Design review of an antibody Fv against ribosomal protein uL29

This site on the large ribosomal subunit protein uL29, from TACK group archaea, poses a problem of mixed chemistry. Acidic, basic and hydrophobic side chains lie close together on a mostly helical surface, and a binder that covers it must compensate for the water it strips from the charges. All structures here were computed, as was every judgment that binding rose, fell or held steady; none was measured.

Target sequence: MPLVRLSELREMDRKSLEDKLLELKRELFRVRVQKAVSGQLDNPSVEKELRKSIARVLTVMRERGYIKPRRRL

Starting design: VH: EVKLVESGGGLVAPGGSLKLSCAASGFSFKDSAMSWVRQTPEKRLEWVAYIFQKIWLTYYPDTVKGRFTISRDNAKNTLYLQMSSLKSEDTAIYYCIRFQSSEAYWGQGTTLTVSS VL: DVLMTQTPLSLPVSLGDQASISCRSSQTLIHDPELAQFEWYLQKPGQSPKLLIYRISNRASGVPDRFSGSGSGTDFTLKISRVEAEDLGVYYCFQDHFTPFTFGGGTKLEIK

Structure prediction before any mutation:
């Protein structure tokens, strides 16, 4: 199961989406530092789930025009 | 109103075990990362455990790693700290904390005393 | 581990004075200002600590504007423009950027 679903994110207002994005980015940073220090994670899939969750938040924010489309395509 | 209520503290002999609980209300517990922080008799604040909103991501400092286990029951809105191999250095007030981007809420604390 | 060093350990003031509290980290905490994970807490006598400043310089809800935070890299400062009796207590800096998360040793703000 994804950490967050697109359906849940689409019900959030701008501030809630921005807060969620920040929270996920901070957690991804911590996970990457832990991996670099110990060489592996207790749960190997957690980094991938965090990246996917960030992408889902960004998708919703782009759909609503809160952030600019990616330059490529 | 955010409310965090710790319980389960007490007097324990060295080498003993104890489990703390924290009842949470007033916010979406399942969507919140949670921590335990302790305050020593010397008033130093020490972080002791963190659990993300999903149970598979936990962090501990080396001082408690292998002895303390943080866990959560999202259906009961309850955070736990299982402590074993307790030492006199673990004597402290233990706080349950909800950290968030622009907010932090601390419970009132529960006291653990480790003494012979 | 990131060591958080607060100075001074004790800061006696008169009411109405300006107060300044320093926190220095043993490593750089700011790579992206939006992701900065540095906070100030105040613990008043008989109470749990309460958030004062988040992300270096943002006042938490209900915190008076006489409190201001600043800093970058390894050097962080909390200022109180005019100290009031309700401001007395112990101030702690905190970082949750790197594990283990660490607090400063505290600065006791007290009346002369």
């Amino acid at each position: 199961m994804p950490l967050v679903r697109l359906s849940e994110l689409r019900e959030m207002d701008r501030k809630s989406l921005e807060d969620k994005l920040l929270e996920l980015k901070r957690e991804l940073f911590r996970v990457r530092v832990q991996k670099a220090v110990s060489g592996q994670l207790d749960n190997p899939s957690v980094e991938k789930e965090l990246r996917k969750s960030i992408a889902r938040v960004l998708t919703v924010m782009r759909e609503r025009g809160y952030i600019k489309p990616r330059r490529r395509l | 109103e955010v409310k965090l209520v710790e319980s389960g503290g007490g007097l324990v002999a060295p080498g003993g075990s104890l489990k703390l609980s924290c009842a949470a209300s007033g916010f979406s517990f399942k969507d919140s990362a949670m921590s335990w922080v302790r305050q020593t008799p010397e008033k130093r604040l020490e972080w002791v455990a963190y659990i993300f909103q999903k149970i598979w991501l936990t962090y501990y400092p080396d001082t408690v790693k292998g002895r303390f286990t943080i866990s959560r029951d999202n259906a009961k809105n309850t955070l736990y700290l299982q402590m074993s191999s307790l030492k006199s250095e673990d004597t402290a007030i233990y706080y349950c904390i909800r950290f968030q981007s622009s907010e932090a809420y601390w419970g009132q604390g529960t006291t653990l005393t480790v003494s012979s | 581990d990131v060591l958080m060093t607060q100075t001074p350990l004790s800061l006696p003031v008169s009411l109405g004075d300006q107060a300044s509290i320093s926190c220095r980290s043993s490593q750089t905490l700011i790579h992206d200002p939006e992701l900065a994970q540095f906070e100030w807490y105040l613990q008043k006598p008989g109470q749990s600590p309460k958030l004062l400043i988040y992300r270096i310089s943002n006042r938490a809800s209900g915190v008076p504007d006489r409190f201001s935070g600043s800093g970058s890299g390894t050097d962080f400062t909390l200022k109180i423009s005019r100290v009031e009796a309700e401001d007395l207590g112990v101030y702690y800096c905190f970082q949750d950027h790197f594990t283990p998360f660490t607090f400063g040793g505290g600065t006791k703000l007290e009346i002369k």

Binder residues carry H: for the heavy chain or L: for the light chain, and residues without a prefix belong to the target. Numbering is sequential along each chain and follows no antibody scheme.

Trial 1. Per the model, H:Tyr50 to Leu probably impaired recognition of the target severely. In the starting design, this CDR-H2 tyrosine lay against Glu27 and hydrogen-bonded to Glu27 and Arg30. Leucine has no hydroxyl to offer these charged groups, which may explain the loss, although the variant could not be placed on the target with confidence.

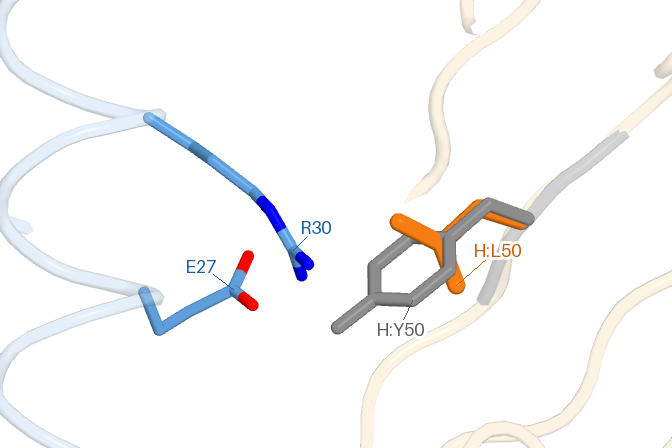
H:Tyr50 to Leu is laid onto the earlier pose, with the old side chain in gray, the new one in orange, and target Glu27 and Arg30 in blue. Throughout, dashed lines are the polar contacts of just the one model drawn; the text follows the consensus of the predictions, so the two can differ.

Trial 2. With the running best, still the starting design, as the baseline, H:Phe52 to His lowered predicted affinity. The CDR-H2 phenylalanine had touched Leu3, Glu27 and Leu50, whereas histidine kept only Glu27, and H:Tyr50 lost its hydrogen bond to Arg30. The smaller, more polar ring was probably a poorer partner for the target's leucines.

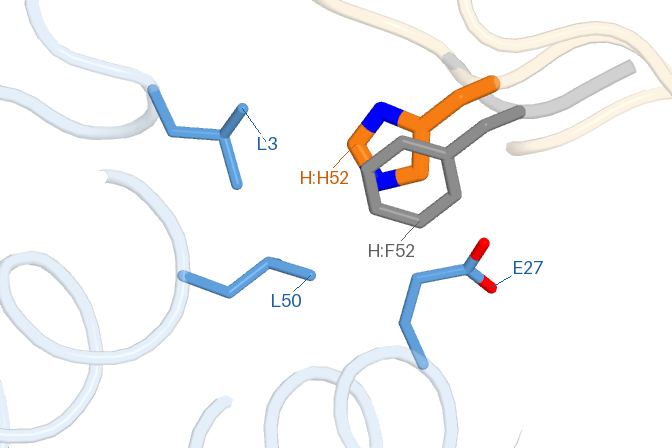
H:Phe52 to His is shown with target Leu3, Glu27 and Leu50.

Trial 3. The substitution L:Ala36 to Tyr left predicted affinity about as it was. This CDR-L1 residue hydrogen-bonded to Arg26 through its backbone, which either amino acid could supply. The added ring found no partner, and alanine was retained.

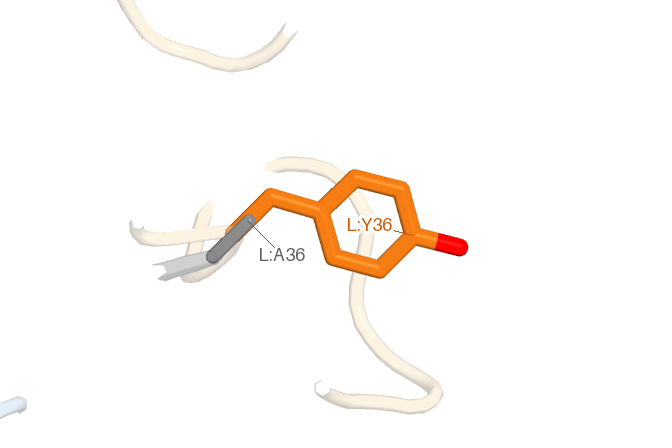
L:Ala36 to Tyr is shown with no target residue close enough to be drawn.

Trial 4. In the presence of L:Phe101 to His, modelled binding appeared diminished. The CDR-L3 phenylalanine had rested against Arg30, but histidine only grazed it, and a new contact between L:Ile30 and Phe29 did not compensate. An arginine can lie favorably along a phenyl ring, and histidine probably offered a less suitable face.

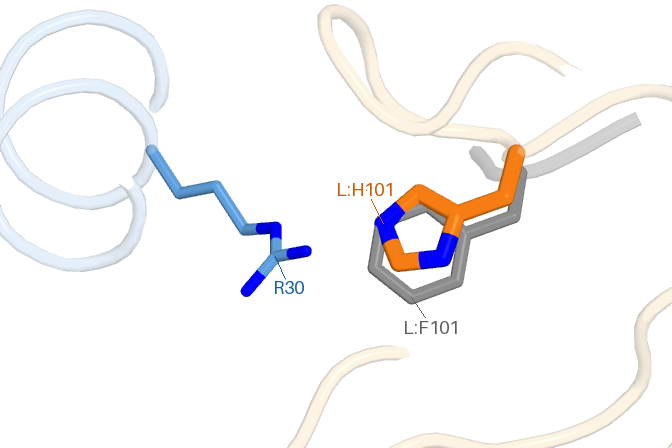
L:Phe101 to His is shown beside target Arg30.

Trial 5. H:Tyr50 to Asn with H:Tyr59 to Lys was predicted to be a large regression from the running best. These CDR-H2 tyrosines had each hydrogen-bonded to Glu27 and contacted Arg30, and the variant gave no reliable pose. Asparagine may have been too short, and lysine may have been repelled by Arg30, but their effects were not separated.

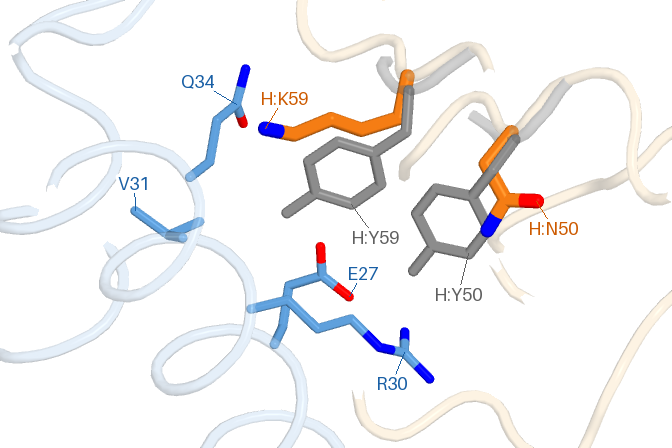
H:Tyr50 to Asn and H:Tyr59 to Lys are laid onto the earlier pose near target Glu27, Arg30, Val31 and Gln34.

Trial 6. Put simply, H:Trp56 to Ser, L:Leu35 to Ile and L:Arg55 to Ser together made a binder expected to stick much as before. L:Ser55 in CDR-L2 replaced a positive charge near Arg26 with a hydrogen bond to it, and L:Ile35 in CDR-L1 added Phe29 to the existing contacts with Leu22 and Lys25. In CDR-H2, H:Ser56 brushed Asn43 where tryptophan had lacked a steady partner, and H:Tyr59 settled against Glu27. These favorable-looking contacts did not explain the flat result, and the set was dropped.

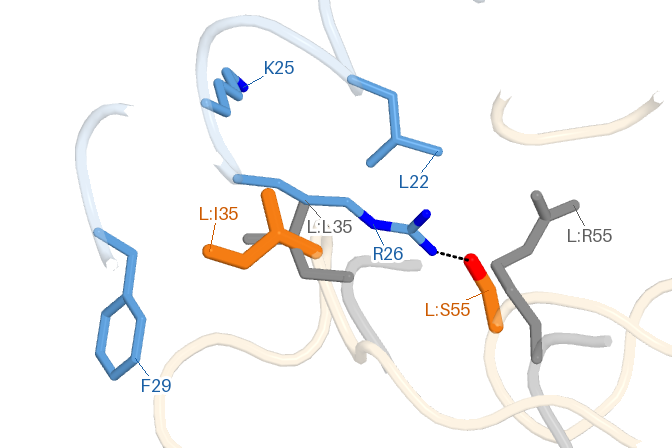
L:Leu35 to Ile and L:Arg55 to Ser are shown with target Leu22, Lys25, Arg26 and Phe29.

Trial 7. Per the model, L:Leu35 to Gln probably left recognition of the target intact. Glutamine stayed against Lys25 but gave up Leu22, while elsewhere H:Asp31 came near the similarly charged Glu8. Hydrophobic contact with Leu22 from this position therefore seemed dispensable. The running best did not change.

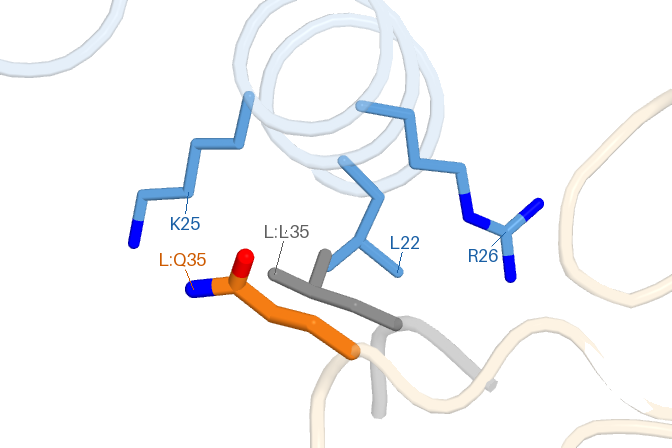
L:Leu35 to Gln is shown with target Leu22, Lys25 and Arg26.

Trial 8. Relative to the running best, H:Phe52 to Ala with H:Ser101 to Arg lowered predicted affinity. Alanine removed the ring that had met Leu3, Glu27 and Leu50, while arginine replaced a CDR-H3 serine that had only skimmed Asp19, Leu22 and Arg26. The new pose was uncertain, so lost packing, an added charge near Arg26, or both could have been responsible.

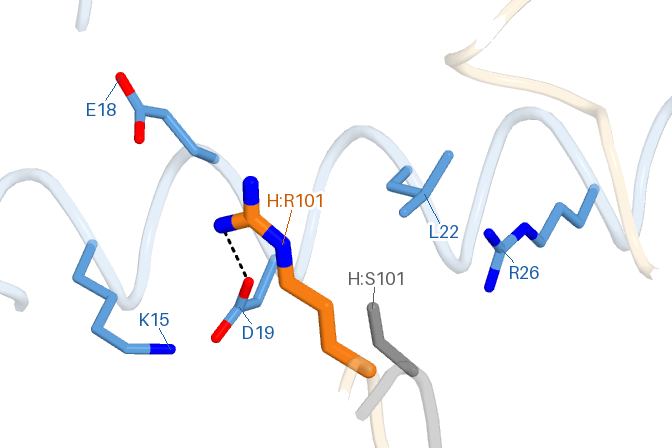
H:Ser101 to Arg is shown with target Lys15, Glu18, Asp19, Leu22 and Arg26.

Trial 9. The combination of H:Trp56 to Thr, H:Tyr59 to Val and L:His97 to Leu weakened predicted affinity. H:Val59 kept neither the tyrosine's hydrogen bond to Glu27 nor its contact with Arg30, and H:Leu57 also came away from Glu27. In CDR-L3, L:Leu97 touched Phe29 as histidine had, while H:Thr56 gained only a glancing contact with Asn43. The missing tyrosine was the likeliest cause, though it was not tested alone.

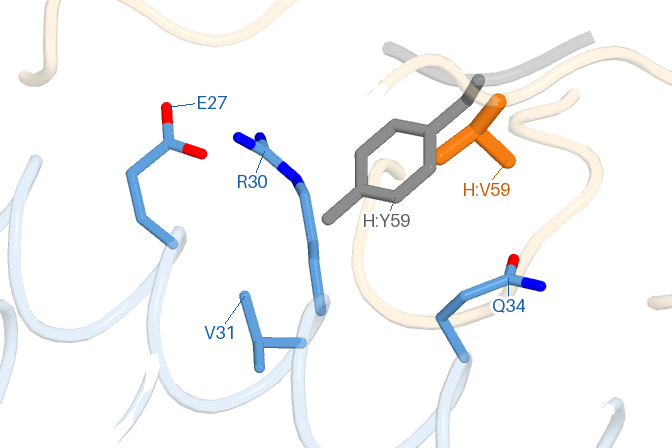
H:Tyr59 to Val is shown with target Glu27, Arg30, Val31 and Gln34.

Trial 10. In the presence of L:Glu34 to Tyr and L:Phe101 to Gln, computed binding appeared diminished. The CDR-L1 glutamate had made only faint contact with Leu22 and Arg26, whereas the phenylalanine had supported Arg30. Loss of that ring would fit trial 4, but with paired substitutions and no trustworthy pose, the cause remained open.

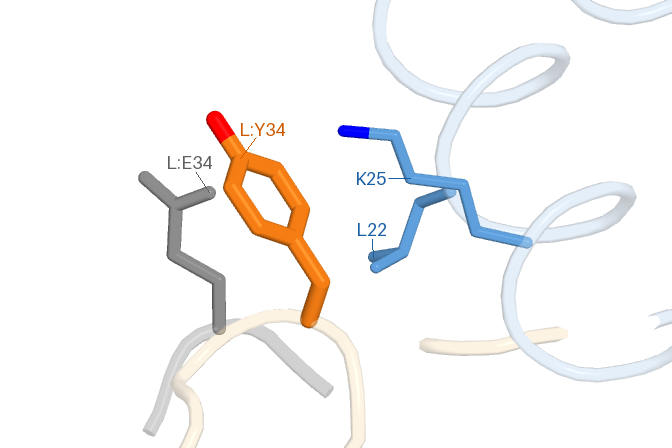
L:Glu34 to Tyr is laid onto the earlier pose near target Leu22 and Lys25.

Trial 11. H:Ser101 to Val was predicted to be an improvement on the running best and was carried forward. Where serine had hardly reached the helix, valine packed against Asp19 and Leu22. Its compact, branched side chain probably filled space that serine had left open. The gain came even though H:Asp31 again approached Glu8.

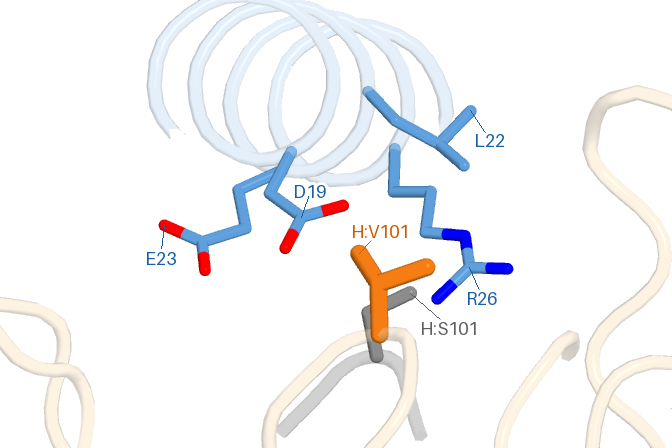
H:Ser101 to Val is shown with target Asp19, Leu22, Glu23 and Arg26.

Trial 12. Put simply, H:Val101 to Trp made a binder expected to stick less tightly. Tryptophan kept Leu22 but exchanged Asp19 for Arg26. Elsewhere, H:Leu57 reached Val46 and H:Asp31 moved away from Glu8, neither of which accounted for a loss. The large indole may have fitted this part of the helix less well than valine, which stayed.

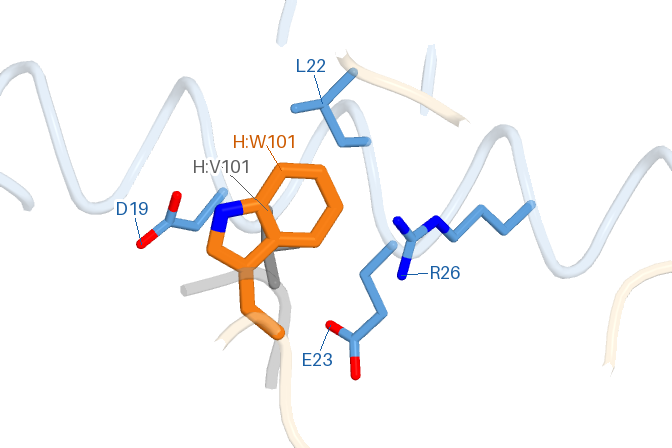
H:Val101 to Trp is shown with target Asp19, Leu22, Glu23 and Arg26.

Trial 13. Per the model, H:Lys30 to Arg with H:Asp31 to Thr probably enhanced recognition, and this CDR-H1 pair joined the running best. Arginine preserved the lysine's salt bridge to Glu8 and added a hydrogen bond to the Leu3 backbone, despite lying near Arg5. Threonine kept the backbone hydrogen bond to Lys20, removed a negative charge beside Glu8 and touched Val4. H:Gln53 and H:Lys54 gained hydrogen bonds to the backbones of Leu3 and Met1, respectively, and H:Trp56 met Val46, while H:Ile55 lost Leu3 and H:Ser102 lost its bond to Lys15. Reduced repulsion and a closer fit to the target's N-terminus were both plausible, and neither substitution could be credited alone.

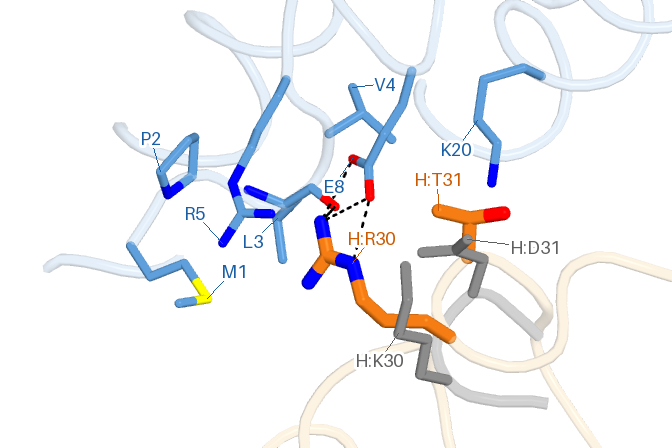
H:Lys30 to Arg and H:Asp31 to Thr are shown with target Met1 through Arg5, Glu8 and Lys20.

Trial 14. With the running best as the baseline, H:Val101 to Asn plus L:Leu35 to Ile lowered predicted affinity. Valine had by then been touching Asp19, Leu22 and Arg26; asparagine added a hydrogen bond to Asp19 but lost Arg26. L:Ile35 traded packing against Lys25 and Arg26 for Leu22, and bonded to Arg26 through its own backbone. H:Thr31 lost Val4, and H:Lys54 lost Met1. Since L:Ile35 had appeared in a neutral set in trial 6, the cost of burying a polar amide was the likelier explanation, though unproven.

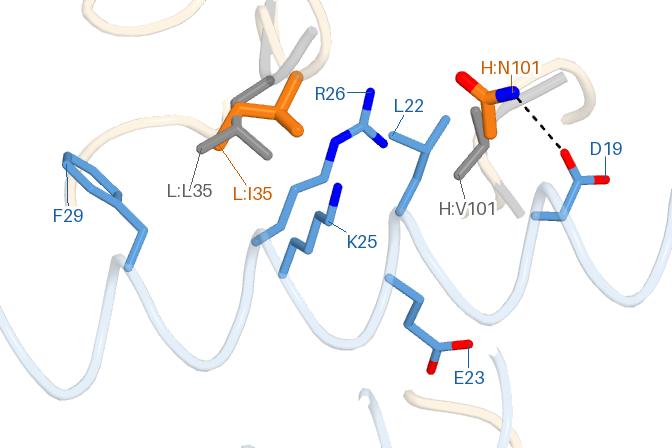
H:Val101 to Asn and L:Leu35 to Ile are shown with target Asp19, Leu22, Glu23, Lys25, Arg26 and Phe29.

Trial 15. The pairing of H:Arg30 to Val with H:Val101 to Leu weakened predicted affinity. H:Val30 scarcely reached Glu8, forfeiting the salt bridge and the bond to the Leu3 backbone, and H:Thr31 lost Val4. H:Lys54 shifted from the backbone of Met1 to that of Pro2 and Leu3, near the positive Arg5. Because H:Leu101 kept valine's contacts and added Glu23, the loss more probably arose in CDR-H1, but leucine's own effect remained unknown.

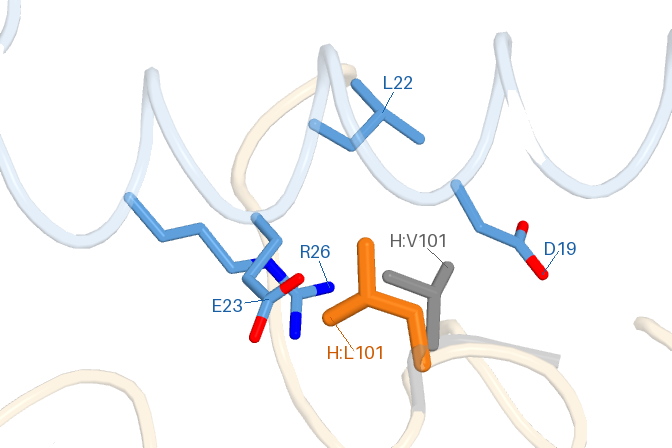
H:Val101 to Leu is shown with target Asp19, Leu22, Glu23 and Arg26.

Trial 16. In the presence of L:Ala36 to Ser, modelled binding appeared essentially unaffected. The backbone hydrogen bond to Arg26 persisted, as it had with tyrosine, again suggesting that the side chain mattered little. Alanine remained in the running best.

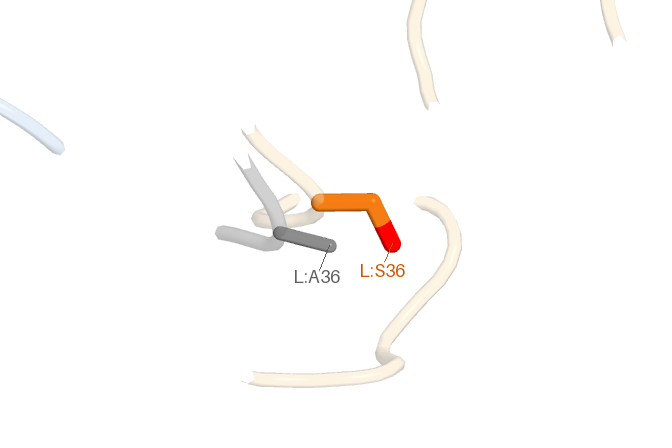
L:Ala36 to Ser is shown with no target residue near enough to be drawn.

Trial 17. H:Gln53 to Tyr, L:Phe98 to Ala and L:Thr99 to Ile were together predicted to improve on the running best, and all were kept. In CDR-H2, tyrosine gave up glutamine's bond to the Leu3 backbone but retained the one to Lys20, added another to Glu23, and nestled among Leu3, Val4, Glu23 and Leu24. In CDR-L3, L:Ala98 lost Phe29, and L:Ile99 grazed Arg30 where threonine had made no steady contact. Elsewhere, L:His31 picked up Phe29, the L:Leu35 backbone bonded to Arg26, and L:Asp96 regained the salt bridge to Arg30 seen at the start. H:Phe52 lost Leu3, H:Lys54 lost Met1 and H:Leu57 lost Val46. The tyrosine's blend of packing and hydrogen bonding was an attractive explanation, but no variant isolated it.

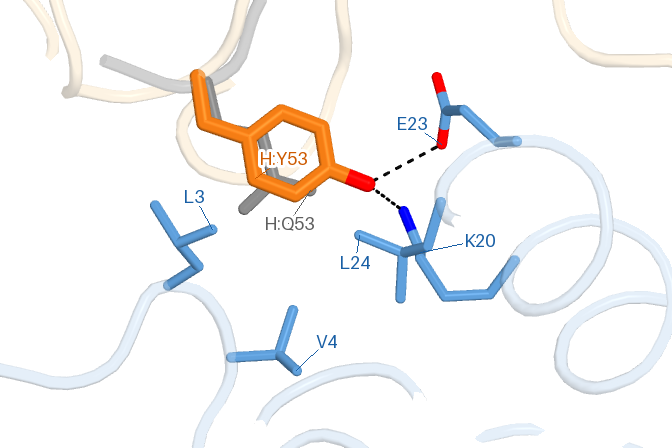
H:Gln53 to Tyr is shown with target Leu3, Val4, Lys20, Glu23 and Leu24.

The overall best design came from trial 17 and was predicted to bind far better than the start, with a confidently modelled interface. It carried H:Lys30 to Arg, H:Asp31 to Thr, H:Gln53 to Tyr, H:Ser101 to Val, L:Phe98 to Ala and L:Thr99 to Ile.

Final design: VH: EVKLVESGGGLVAPGGSLKLSCAASGFSFRTSAMSWVRQTPEKRLEWVAYIFYKIWLTYYPDTVKGRFTISRDNAKNTLYLQMSSLKSEDTAIYYCIRFQVSEAYWGQGTTLTVSS VL: DVLMTQTPLSLPVSLGDQASISCRSSQTLIHDPELAQFEWYLQKPGQSPKLLIYRISNRASGVPDRFSGSGSGTDFTLKISRVEAEDLGVYYCFQDHAIPFTFGGGTKLEIK

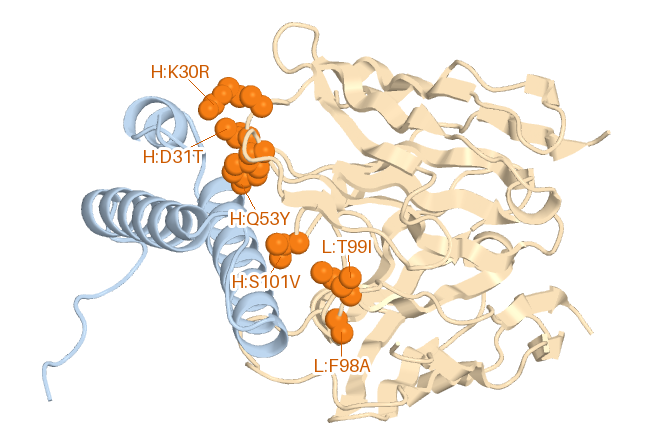
The whole final complex is shown with the target in pale blue, the binder in pale orange, and the side chains that differ from the start as orange spheres.

The predictions favored an aromatic core around target Glu27 and Arg30: H:Tyr50 and H:Tyr59 for hydrogen bonding and packing, H:Phe52 and L:Phe101 for nonpolar ring surfaces. L:Asp96, which was never varied, supplied a countercharge to Arg30. Beside Asp19 and Leu22, the compact, hydrophobic H:Val101 was preferred. Toward the target's N-terminus, the favored designs had a long cation at H:30, a small neutral residue at H:31 and tyrosine at H:53, although each arrived with other substitutions.

The predictions argued against replacing the core aromatics with smaller or nonaromatic side chains, and against tryptophan or serine at H:101. Less certainly, they disfavored asparagine there, an acid beside Glu8, and loss of the salt bridge to Glu8. L:35 and L:36 tolerated change without predicted benefit. On the whole, the computed gains came from keeping the core rings in place and fitting the surrounding loops more closely to the target.